Scientist: The target is the twitching motility protein PilT, with this sequence: MISIIAGPKGSGKTKKLINMANKDVESSKGNVIFVDDDKRHMYDLRHDLRFISMDEYPLKNADEFFGFLCGILSNDYDINKIYIDGLFKVMQANHDDIPKFIDKLKSISESYNIDFIMTISCTKNELNEDMHQYLI

The starting antibody Fv, numbered sequentially along each chain, is: VH: QVQLVQSGAEVKKPGSSVKVSCKASGGTLTGYYIHWVRQAPGQGLEWIGRIYPDSGKTNYNQKFKGRATITADKSTSTAYMELSSLRSEDTAVYYCARVPIFYVDDSDYWGQGTLVTVSS VL: QIQLTQSPSSLSASVGDRVTITCSASSSVLTVYWYQQKPGKAPKAWIYYAFFLESGVPSRFSGSGSGTDYTLTISSLQPEDFATYYCQQRRRFPWTFGGGTKVEIK

This is the structural model for those sequences.
Amino acid sequence: MISIIAGPKGSGKTKKLINMANKDVESSKGNVIFVDDDKRHMYDLRHDLRFISMDEYPLKNADEFFGFLCGILSNDYDINKIYIDGLFKVMQANHDDIPKFIDKLKSISESYNIDFIMTISCTKNELNEDMHQYLI
Amino acid sequence: QVQLVQSGAEVKKPGSSVKVSCKASGGTLTGYYIHWVRQAPGQGLEWIGRIYPDSGKTNYNQKFKGRATITADKSTSTAYMELSSLRSEDTAVYYCARVPIFYVDDSDYWGQGTLVTVSS
Amino acid sequence: QIQLTQSPSSLSASVGDRVTITCSASSSVLTVYWYQQKPGKAPKAWIYYAFFLESGVPSRFSGSGSGTDYTLTISSLQPEDFATYYCQQRRRFPWTFGGGTKVEIK
């Protein structure tokens, strides 16, 4: 399943994502991954979460980030949830690239039974209405 | 703070239609979904459908598809729900709700409800 | 469609009691939303994303759960907490509510 927390910069999205991830890992039967663009929030996360900082990987675009996610999944069959903070920054892409990227994620979410929960900083006008189905 | 003010109670005969209005004051309908939910006497909540006033796009509970019509008028900040071919089991309080697309800094707001009584 | 089964359907409790309400989904949902409704009034948004309290909701309320099983807890029941509580899912249309849990004072 694909879920998106959207809102303007500084609206508290990251704090809510962190709280969701910490609560989930308490009750999760599988591994929970938290992806961020840097390490600023690493110490706010529970120890039993797998934290990944994208500043450690020289990725250039959304296709490389998608390949990176596929690589993680091929090495760990017990992953059931992936939290992605700041999707634009992590993808190094703009809001026009989001629908195509989400379509790719849907395929792997369905195939591997993985939930993706992500944050996006945007205004209402910047978000394509087709994305409303994923908003929480 | 936004307030959703609904039209008054109605008594209807079986086979007729009702149109309930929902006007926003102290806020806007644009950039929000407007949902319609009903509650039969002594019972729980049942989702009817929603509209995004900006585009006019609707989604309906299949149970009501063909009988329910949801519309919005952005210029008056008013949403409408029309239910046709009324029957006694449609007797309920009908609520509108303004539901944000960005929850992190916003909340749901409900209208006061409109009692629709269907009796012969 | 996804069914939400709330338990219990009603309960009687004393002021100061710990109250627990459950919401069980027929298939996995990411989260649920909780509403409080008092007699003759519209529902009020109470808890979103399963565990975040809406503005003005007392800290004696908490939410928890994931997947199919969710809980609303009142740590020390107060007179103003007498209401019916509903859970809601938004994963799939039609959006559905639980049957409600009526909380009454003894």

Colleague: All the structures and binding effects we discuss come from computation rather than measurement.

Scientist: With H: and L: marking the binder's heavy and light chains, and target residues unprefixed, the first variant combines H:Gly31Asp and H:Tyr52Phe. The CDR-H1 glycine only grazes Lys124, while the CDR-H2 tyrosine rests against Glu129 and His132. What happens?

Colleague: Predicted binding is stronger, so this becomes the running best. H:Asp31 lies against Lys124, H:Phe52 keeps the tyrosine's partners, and L:Arg91 gains a salt bridge to Asp115. An acid beside a lysine plausibly helps, but neither replacement is isolated.

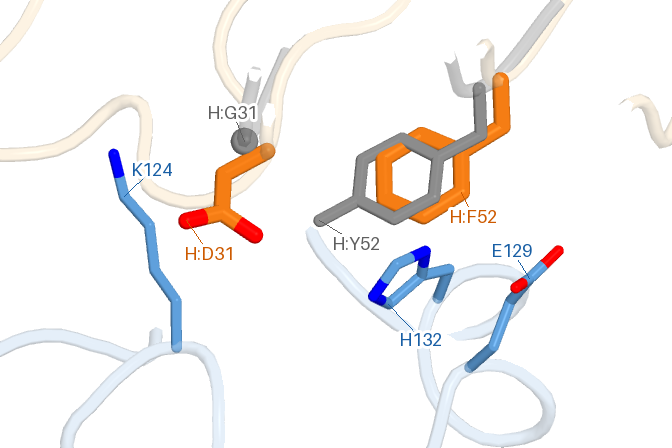
H:Tyr52Phe and H:Gly31Asp, with old side chains gray, new ones orange, and target Lys124, Glu129 and His132 blue. In every panel, a dashed line is a polar contact in that particular model; some don't hold up in repeat predictions, and the text doesn't count them.

Scientist: In CDR-L2, L:Phe52 touches Lys16 and Asn19 on a target helix. What does L:Phe52Asp do?

Colleague: Predicted binding is about the same, and the running best stays. The aspartate forms a salt bridge with Lys16, which may offset the lost ring packing, though CDR-H3 contacts also shift.

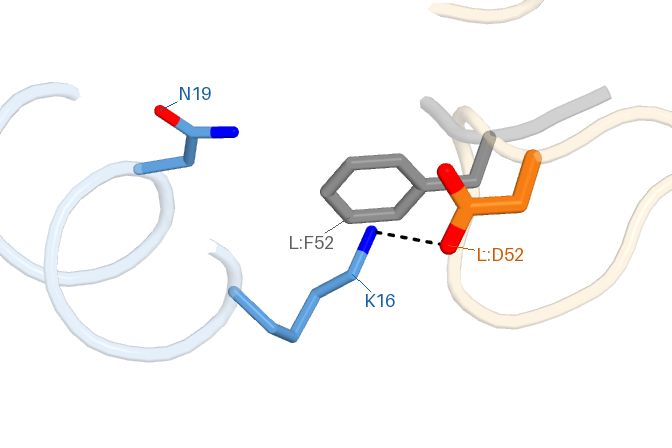
L:Phe52Asp beside target Lys16 and Asn19.

Scientist: How about H:Phe52Asp with H:Phe102Tyr? H:Phe52 meets Glu129 and His132, while H:Phe102 in CDR-H3 nestles among Ala6, Gly7, Cys122, Thr123, Lys124, Leu127 and Leu135.

Colleague: The pair comes out far behind in the prediction, with no reliable binding arrangement. Burying a hydroxyl in a largely nonpolar pocket could be costly, as could putting an acid near Glu129.

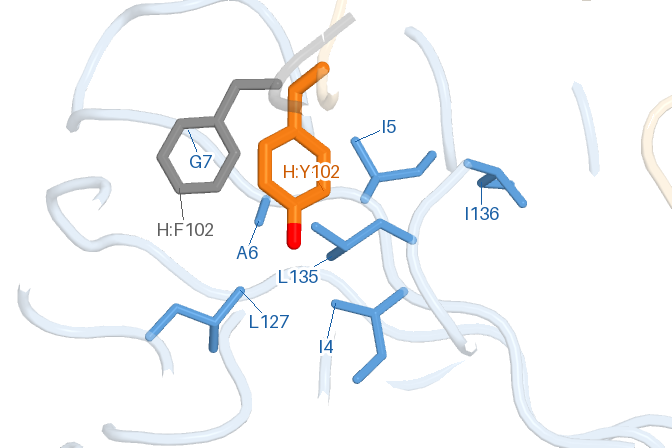
H:Phe102Tyr overlaid on the earlier design's pose, among target Ala6, Gly7, Leu127 and Leu135.

Scientist: Next come H:Val104Trp and L:Tyr33His. The CDR-H3 valine contacts Ile5, Ser11, Lys13 and Lys16, and the CDR-L1 tyrosine just brushes Ile136.

Colleague: Together they are computed to be strongly unfavorable. The tryptophan keeps the valine's partners, adds Ala6, Gly7 and Pro8, and hydrogen-bonds to Ser11. The histidine hardly reaches Ile136, and H:Ile101 loses Lys124. These contacts don't explain so large a drop, but they show that touching more of the target need not help.

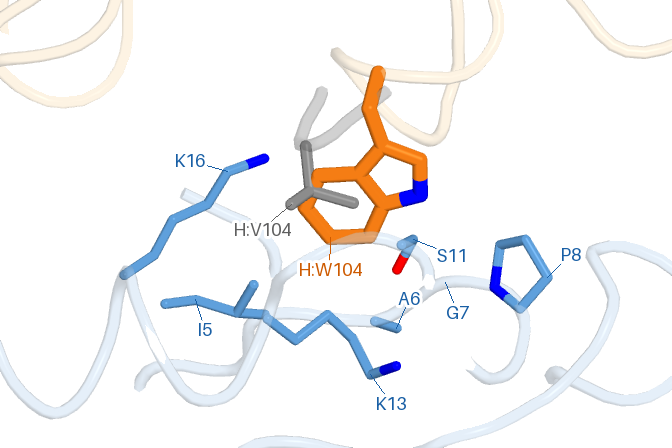
H:Val104Trp with target Ile5, Pro8, Ser11, Lys13 and Lys16.

Scientist: What if H:Phe52Asn puts a small amide where the ring meets Glu129 and His132?

Colleague: Predicted binding is much weaker, and the antibody cannot be placed with confidence. Asparagine probably lacks the broad surface that a ring offers His132.

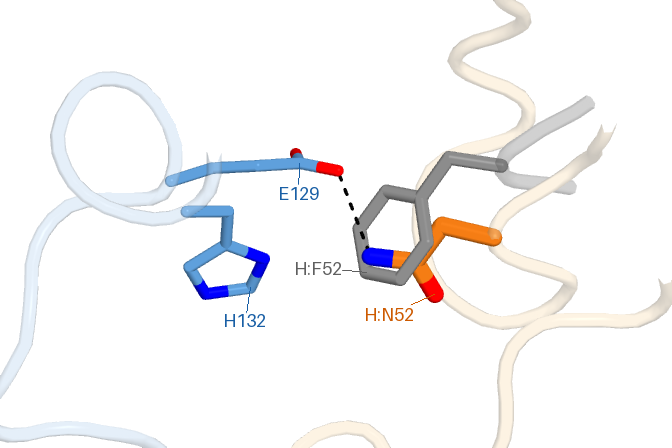
H:Phe52Asn beside target Glu129 and His132.

Scientist: Consider H:Phe52Asp with L:Phe52Tyr, changing both the ring against Glu129 and His132 and the ring against Lys16 and Asn19.

Colleague: That is predicted to be very damaging, and no dependable complex emerges. Losing the heavy-chain ring is a likely cause, given the asparagine result, but the tyrosine's share is unknown.

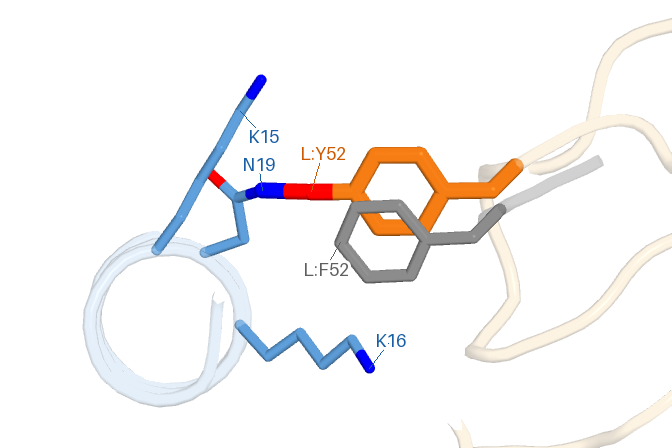
L:Phe52Tyr near target Lys15, Lys16 and Asn19.

Scientist: H:Phe52Leu offers Glu129 and His132 a branched hydrocarbon in place of the ring. How does it fare?

Colleague: It falls far behind in the prediction, with its placement uncertain. Hydrophobicity alone seems insufficient here, which suggests that the flat aromatic shape matters.

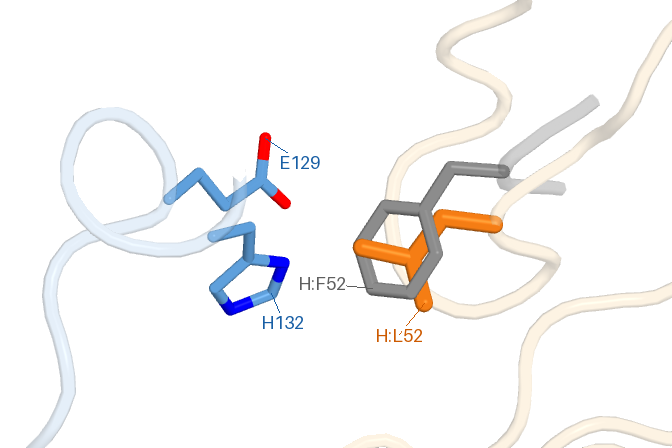
H:Phe52Leu with target Glu129 and His132.

Scientist: And H:Asp31Tyr with H:Ile101Ser? Both old residues touch Lys124, and the CDR-H3 isoleucine also meets His132.

Colleague: Predicted binding is far weaker, without a trustworthy structure to inspect. The pair removes a negative charge and a nonpolar surface from around Lys124, and either loss could matter.

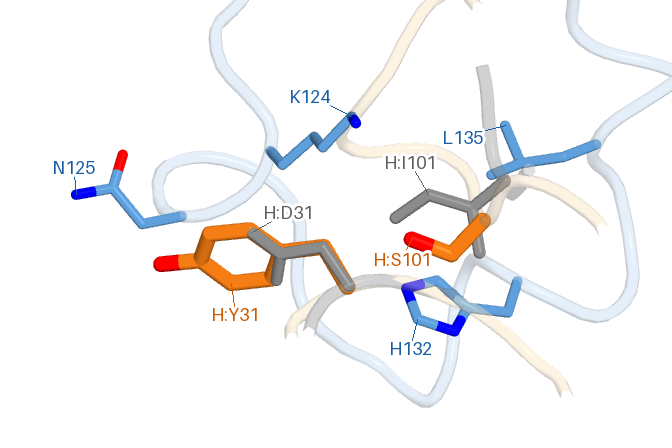
H:Ile101Ser and H:Asp31Tyr laid onto the earlier design's pose, near target Lys124 and His132.

Scientist: What about L:Phe52Arg, where the ring lies against Lys16 and Asn19?

Colleague: It is computed to be highly unfavorable, and the binding geometry is unresolved. Since aspartate is tolerated here, repulsion from Lys16 is a likelier explanation than loss of the ring alone.

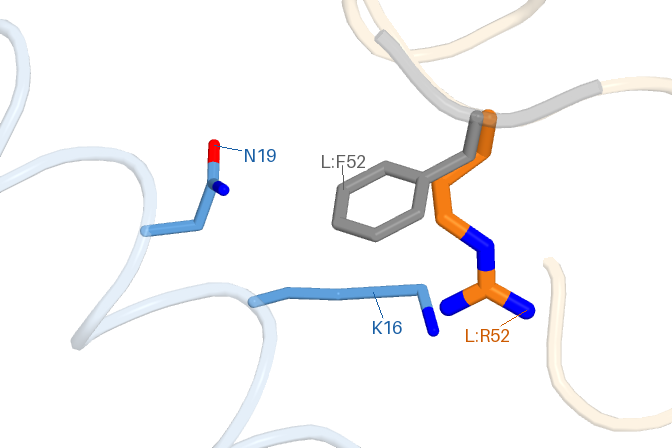
L:Phe52Arg superimposed on the earlier design's pose, beside target Lys16 and Asn19.

Scientist: What does H:Phe52Asp do by itself, at the contact with Glu129 and His132?

Colleague: It comes out far behind in the prediction, with no credible placement. It presumably sacrifices ring packing and repels Glu129. Because it suffices for a large drop, the earlier pairs containing it say little about H:Phe102Tyr or L:Phe52Tyr.

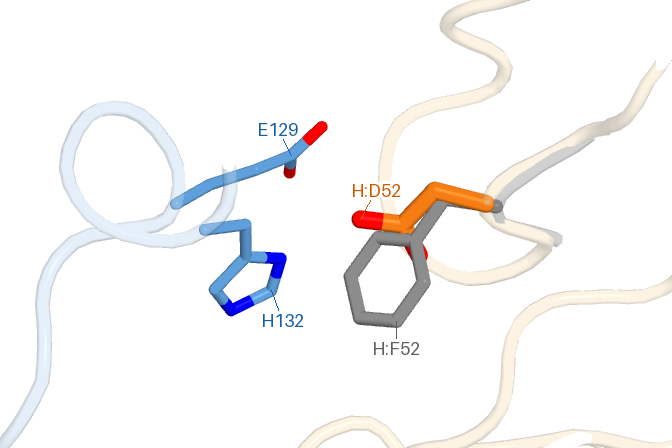
H:Phe52Asp overlaid on the earlier design's pose, with target Glu129 and His132.

Scientist: L:Phe51Tyr adds a hydroxyl to a CDR-L2 ring that touches Asn19 and Lys23. What follows?

Colleague: Predicted binding is stronger, and the replacement joins the running best. The tyrosine rests on Lys23 and no longer contacts Asn19. A hydroxyl may suit this polar stretch of helix, but no new hydrogen bond appears to explain the gain.

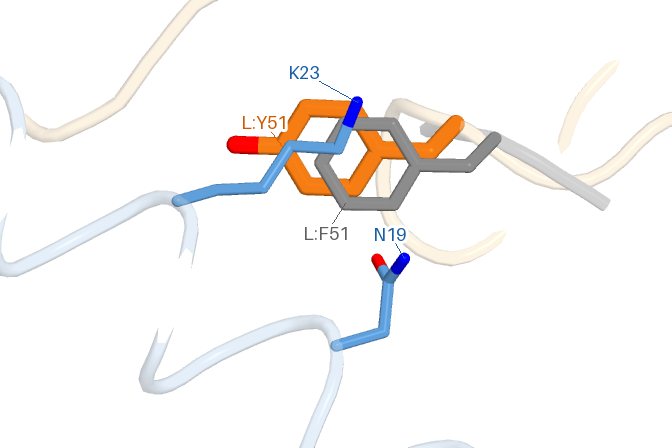
L:Phe51Tyr beside target Asn19 and Lys23.

Scientist: Now take H:Phe52Tyr with H:Tyr103Lys. The phenylalanine sits against Glu129 and His132, and the CDR-H3 tyrosine against Ile136.

Colleague: The pair is predicted to be advantageous, and both enter the running best. H:Tyr52 keeps the same partners, consistent with a need for an aromatic ring, while H:Lys103 scarcely reaches Ile136. Elsewhere, H:Asp105 gains Pro8, L:Tyr49 gains Ile5 and L:Tyr51 gains Asn19, as H:Val104 leaves Ser11, Lys13 and Lys16. That redistribution may help, but neither replacement can be credited alone.

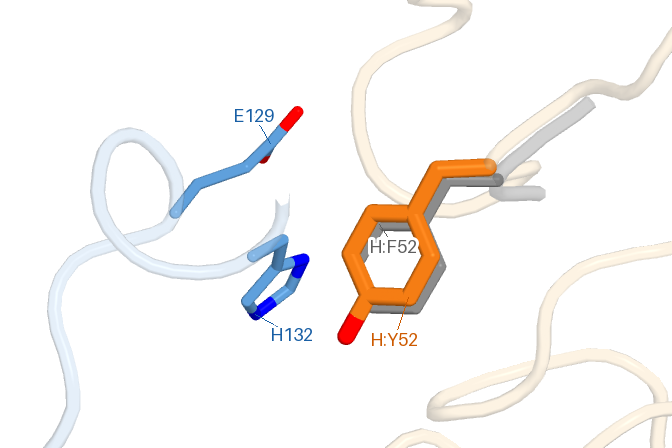
H:Phe52Tyr with target Glu129 and His132.

Scientist: Within CDR-H3, what about H:Ile101Phe plus H:Asp105Asn? The isoleucine contacts Lys124 and His132, and the aspartate contacts Pro8.

Colleague: They are predicted to be severely damaging, leaving the complex poorly defined. The larger ring might crowd its neighbors, or neutralizing the aspartate might unsettle the loop.

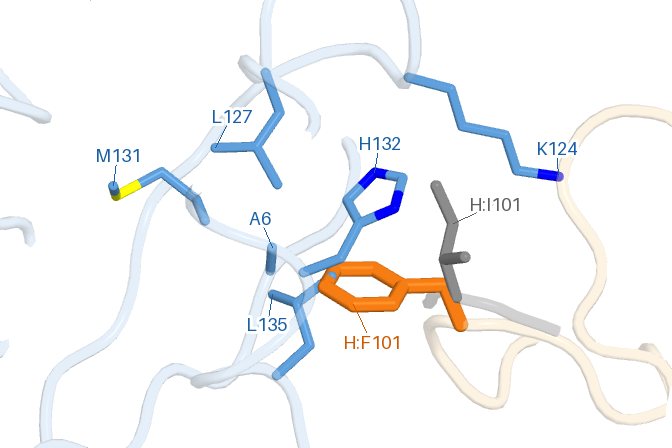
H:Ile101Phe laid onto the earlier design's pose, near target Lys124, Leu127, His132 and Leu135.

Scientist: In CDR-L2, L:Tyr51Arg and L:Phe52Ser replace the rings lying along Lys16, Asn19 and Lys23. What is the result?

Colleague: Predicted binding is much weaker, and no convincing arrangement is found. Losing both rings probably strips packing from the helix, and arginine adds positive charge near Lys23, though these effects can't be separated.

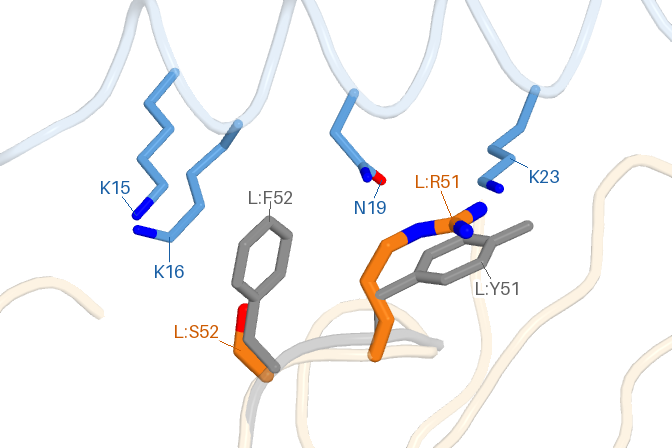
L:Phe52Ser and L:Tyr51Arg superimposed on the earlier design's pose, with target Lys16, Asn19 and Lys23.

Scientist: Then H:Phe102Ser with H:Asp105Tyr? The phenylalanine occupies the pocket that includes Ala6, Leu127 and Leu135, and the aspartate touches Pro8.

Colleague: This variant lands far behind in the prediction, with no reliable contacts to read. Serine would probably leave the pocket unfilled, although the bulky tyrosine could also be responsible.

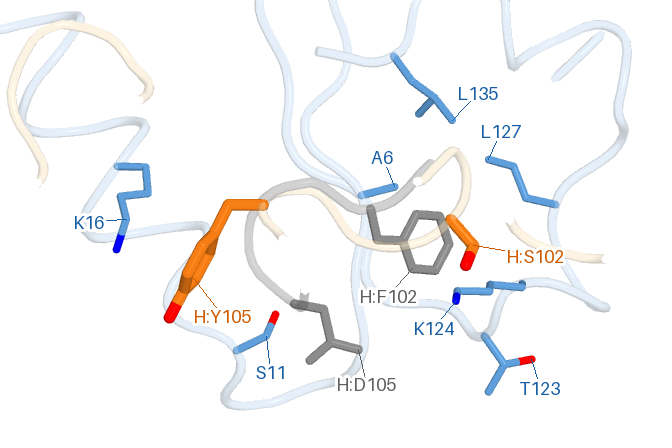
H:Phe102Ser and H:Asp105Tyr overlaid on the earlier design's pose, with target Ala6, Ser11, Lys16, Leu127 and Leu135.

Scientist: L:Tyr49 in CDR-L2 touches Ile5, Lys16, Met20 and Ile136, and hydrogen-bonds to the Ile136 backbone. How does L:Tyr49Ile compare?

Colleague: Predicted binding is weaker. Isoleucine keeps packing against Met20 and Ile136 but loses Ile5, Lys16 and the hydrogen bond. Among other shifts, the salt bridge from L:Arg91 to Asp115 disappears. Tyrosine's reach and hydroxyl seem to suit this site.

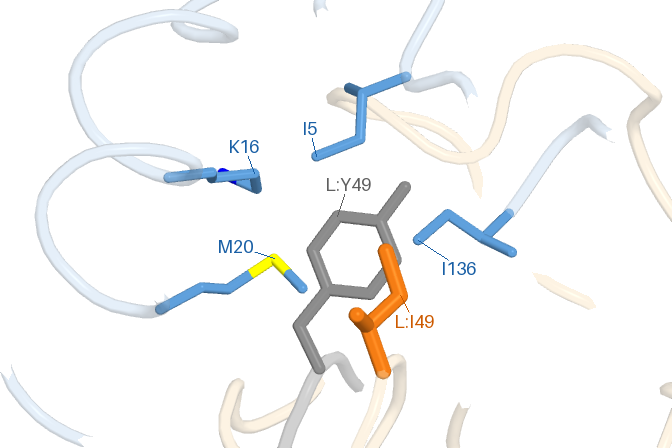
L:Tyr49Ile among target Ile5, Lys16, Met20 and Ile136.

Scientist: And L:Tyr51Phe, at the ring contacting Asn19 and Lys23?

Colleague: It is computed to be strongly unfavorable. Phenylalanine keeps Lys23 but trades Asn19 for Met20, while L:Tyr49 loses Met20. The hydroxyl may help position these neighboring rings. That agrees with the earlier preference for tyrosine, although the contacts don't account for the size of the drop.

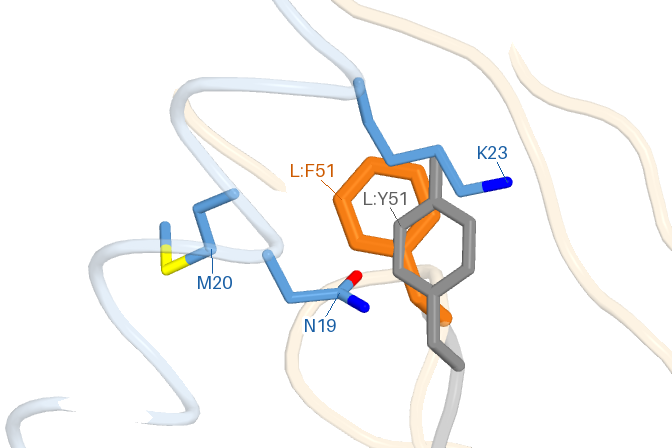
L:Tyr51Phe beside target Asn19, Met20 and Lys23.

Scientist: Which design is best overall?

Colleague: The one carrying H:Gly31Asp, H:Tyr103Lys and L:Phe51Tyr, with H:Tyr52 back as it starts. It comes out far ahead of the starting design in the prediction, with a confidently modelled interface. Its sequence is: VH: QVQLVQSGAEVKKPGSSVKVSCKASGGTLTDYYIHWVRQAPGQGLEWIGRIYPDSGKTNYNQKFKGRATITADKSTSTAYMELSSLRSEDTAVYYCARVPIFKVDDSDYWGQGTLVTVSS VL: QIQLTQSPSSLSASVGDRVTITCSASSSVLTVYWYQQKPGKAPKAWIYYAYFLESGVPSRFSGSGSGTDYTLTISSLQPEDFATYYCQQRRRFPWTFGGGTKVEIK

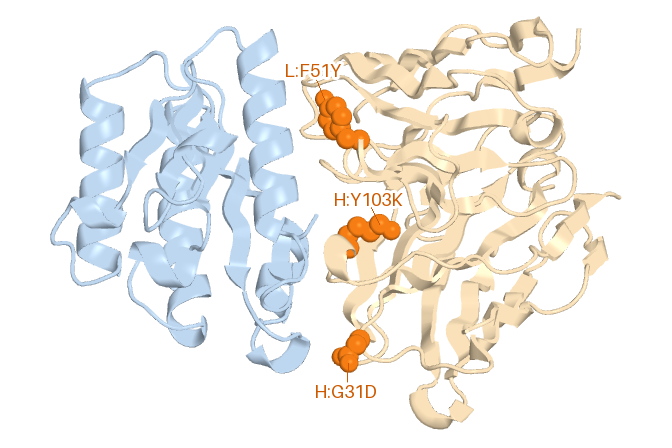
The whole final complex, with the target pale blue, the binder pale orange, and side chains that differ from the start as orange spheres.

Scientist: So what does this target want from a binder?

Colleague: Single replacements give the clearest guidance. The predictions favor an aromatic ring, H:Tyr52 or H:Phe52, against Glu129 and His132. They favor L:Tyr49 reaching the Ile136 backbone and L:Tyr51 beside Asn19 and Lys23. Near Lys16, either L:Phe52 or L:Asp52 serves.

The modelled interface also rests on H:Phe102 in the pocket by Leu127 and Leu135, with nonpolar H:Ile101 and acidic H:Asp31 around Lys124, and H:Asp105 at Pro8. Those preferences, like that for H:Lys103, are less certain because they come from paired replacements. Polar contacts link H:Tyr33 to His132, H:Ser55 to Glu129, L:Ser66 to Ser27 and L:Arg91 to Asp115, though no variant changes those residues.

The predictions argue against giving up the ring facing His132, swapping L:Phe52 for arginine beside Lys16, shortening L:Tyr49 to isoleucine, or removing the hydroxyl of L:Tyr51. More tentatively, they disfavor extra bulk at H:Ile101, H:Val104 and H:Asp105, and shrinking H:Ile101 or H:Phe102 to serine.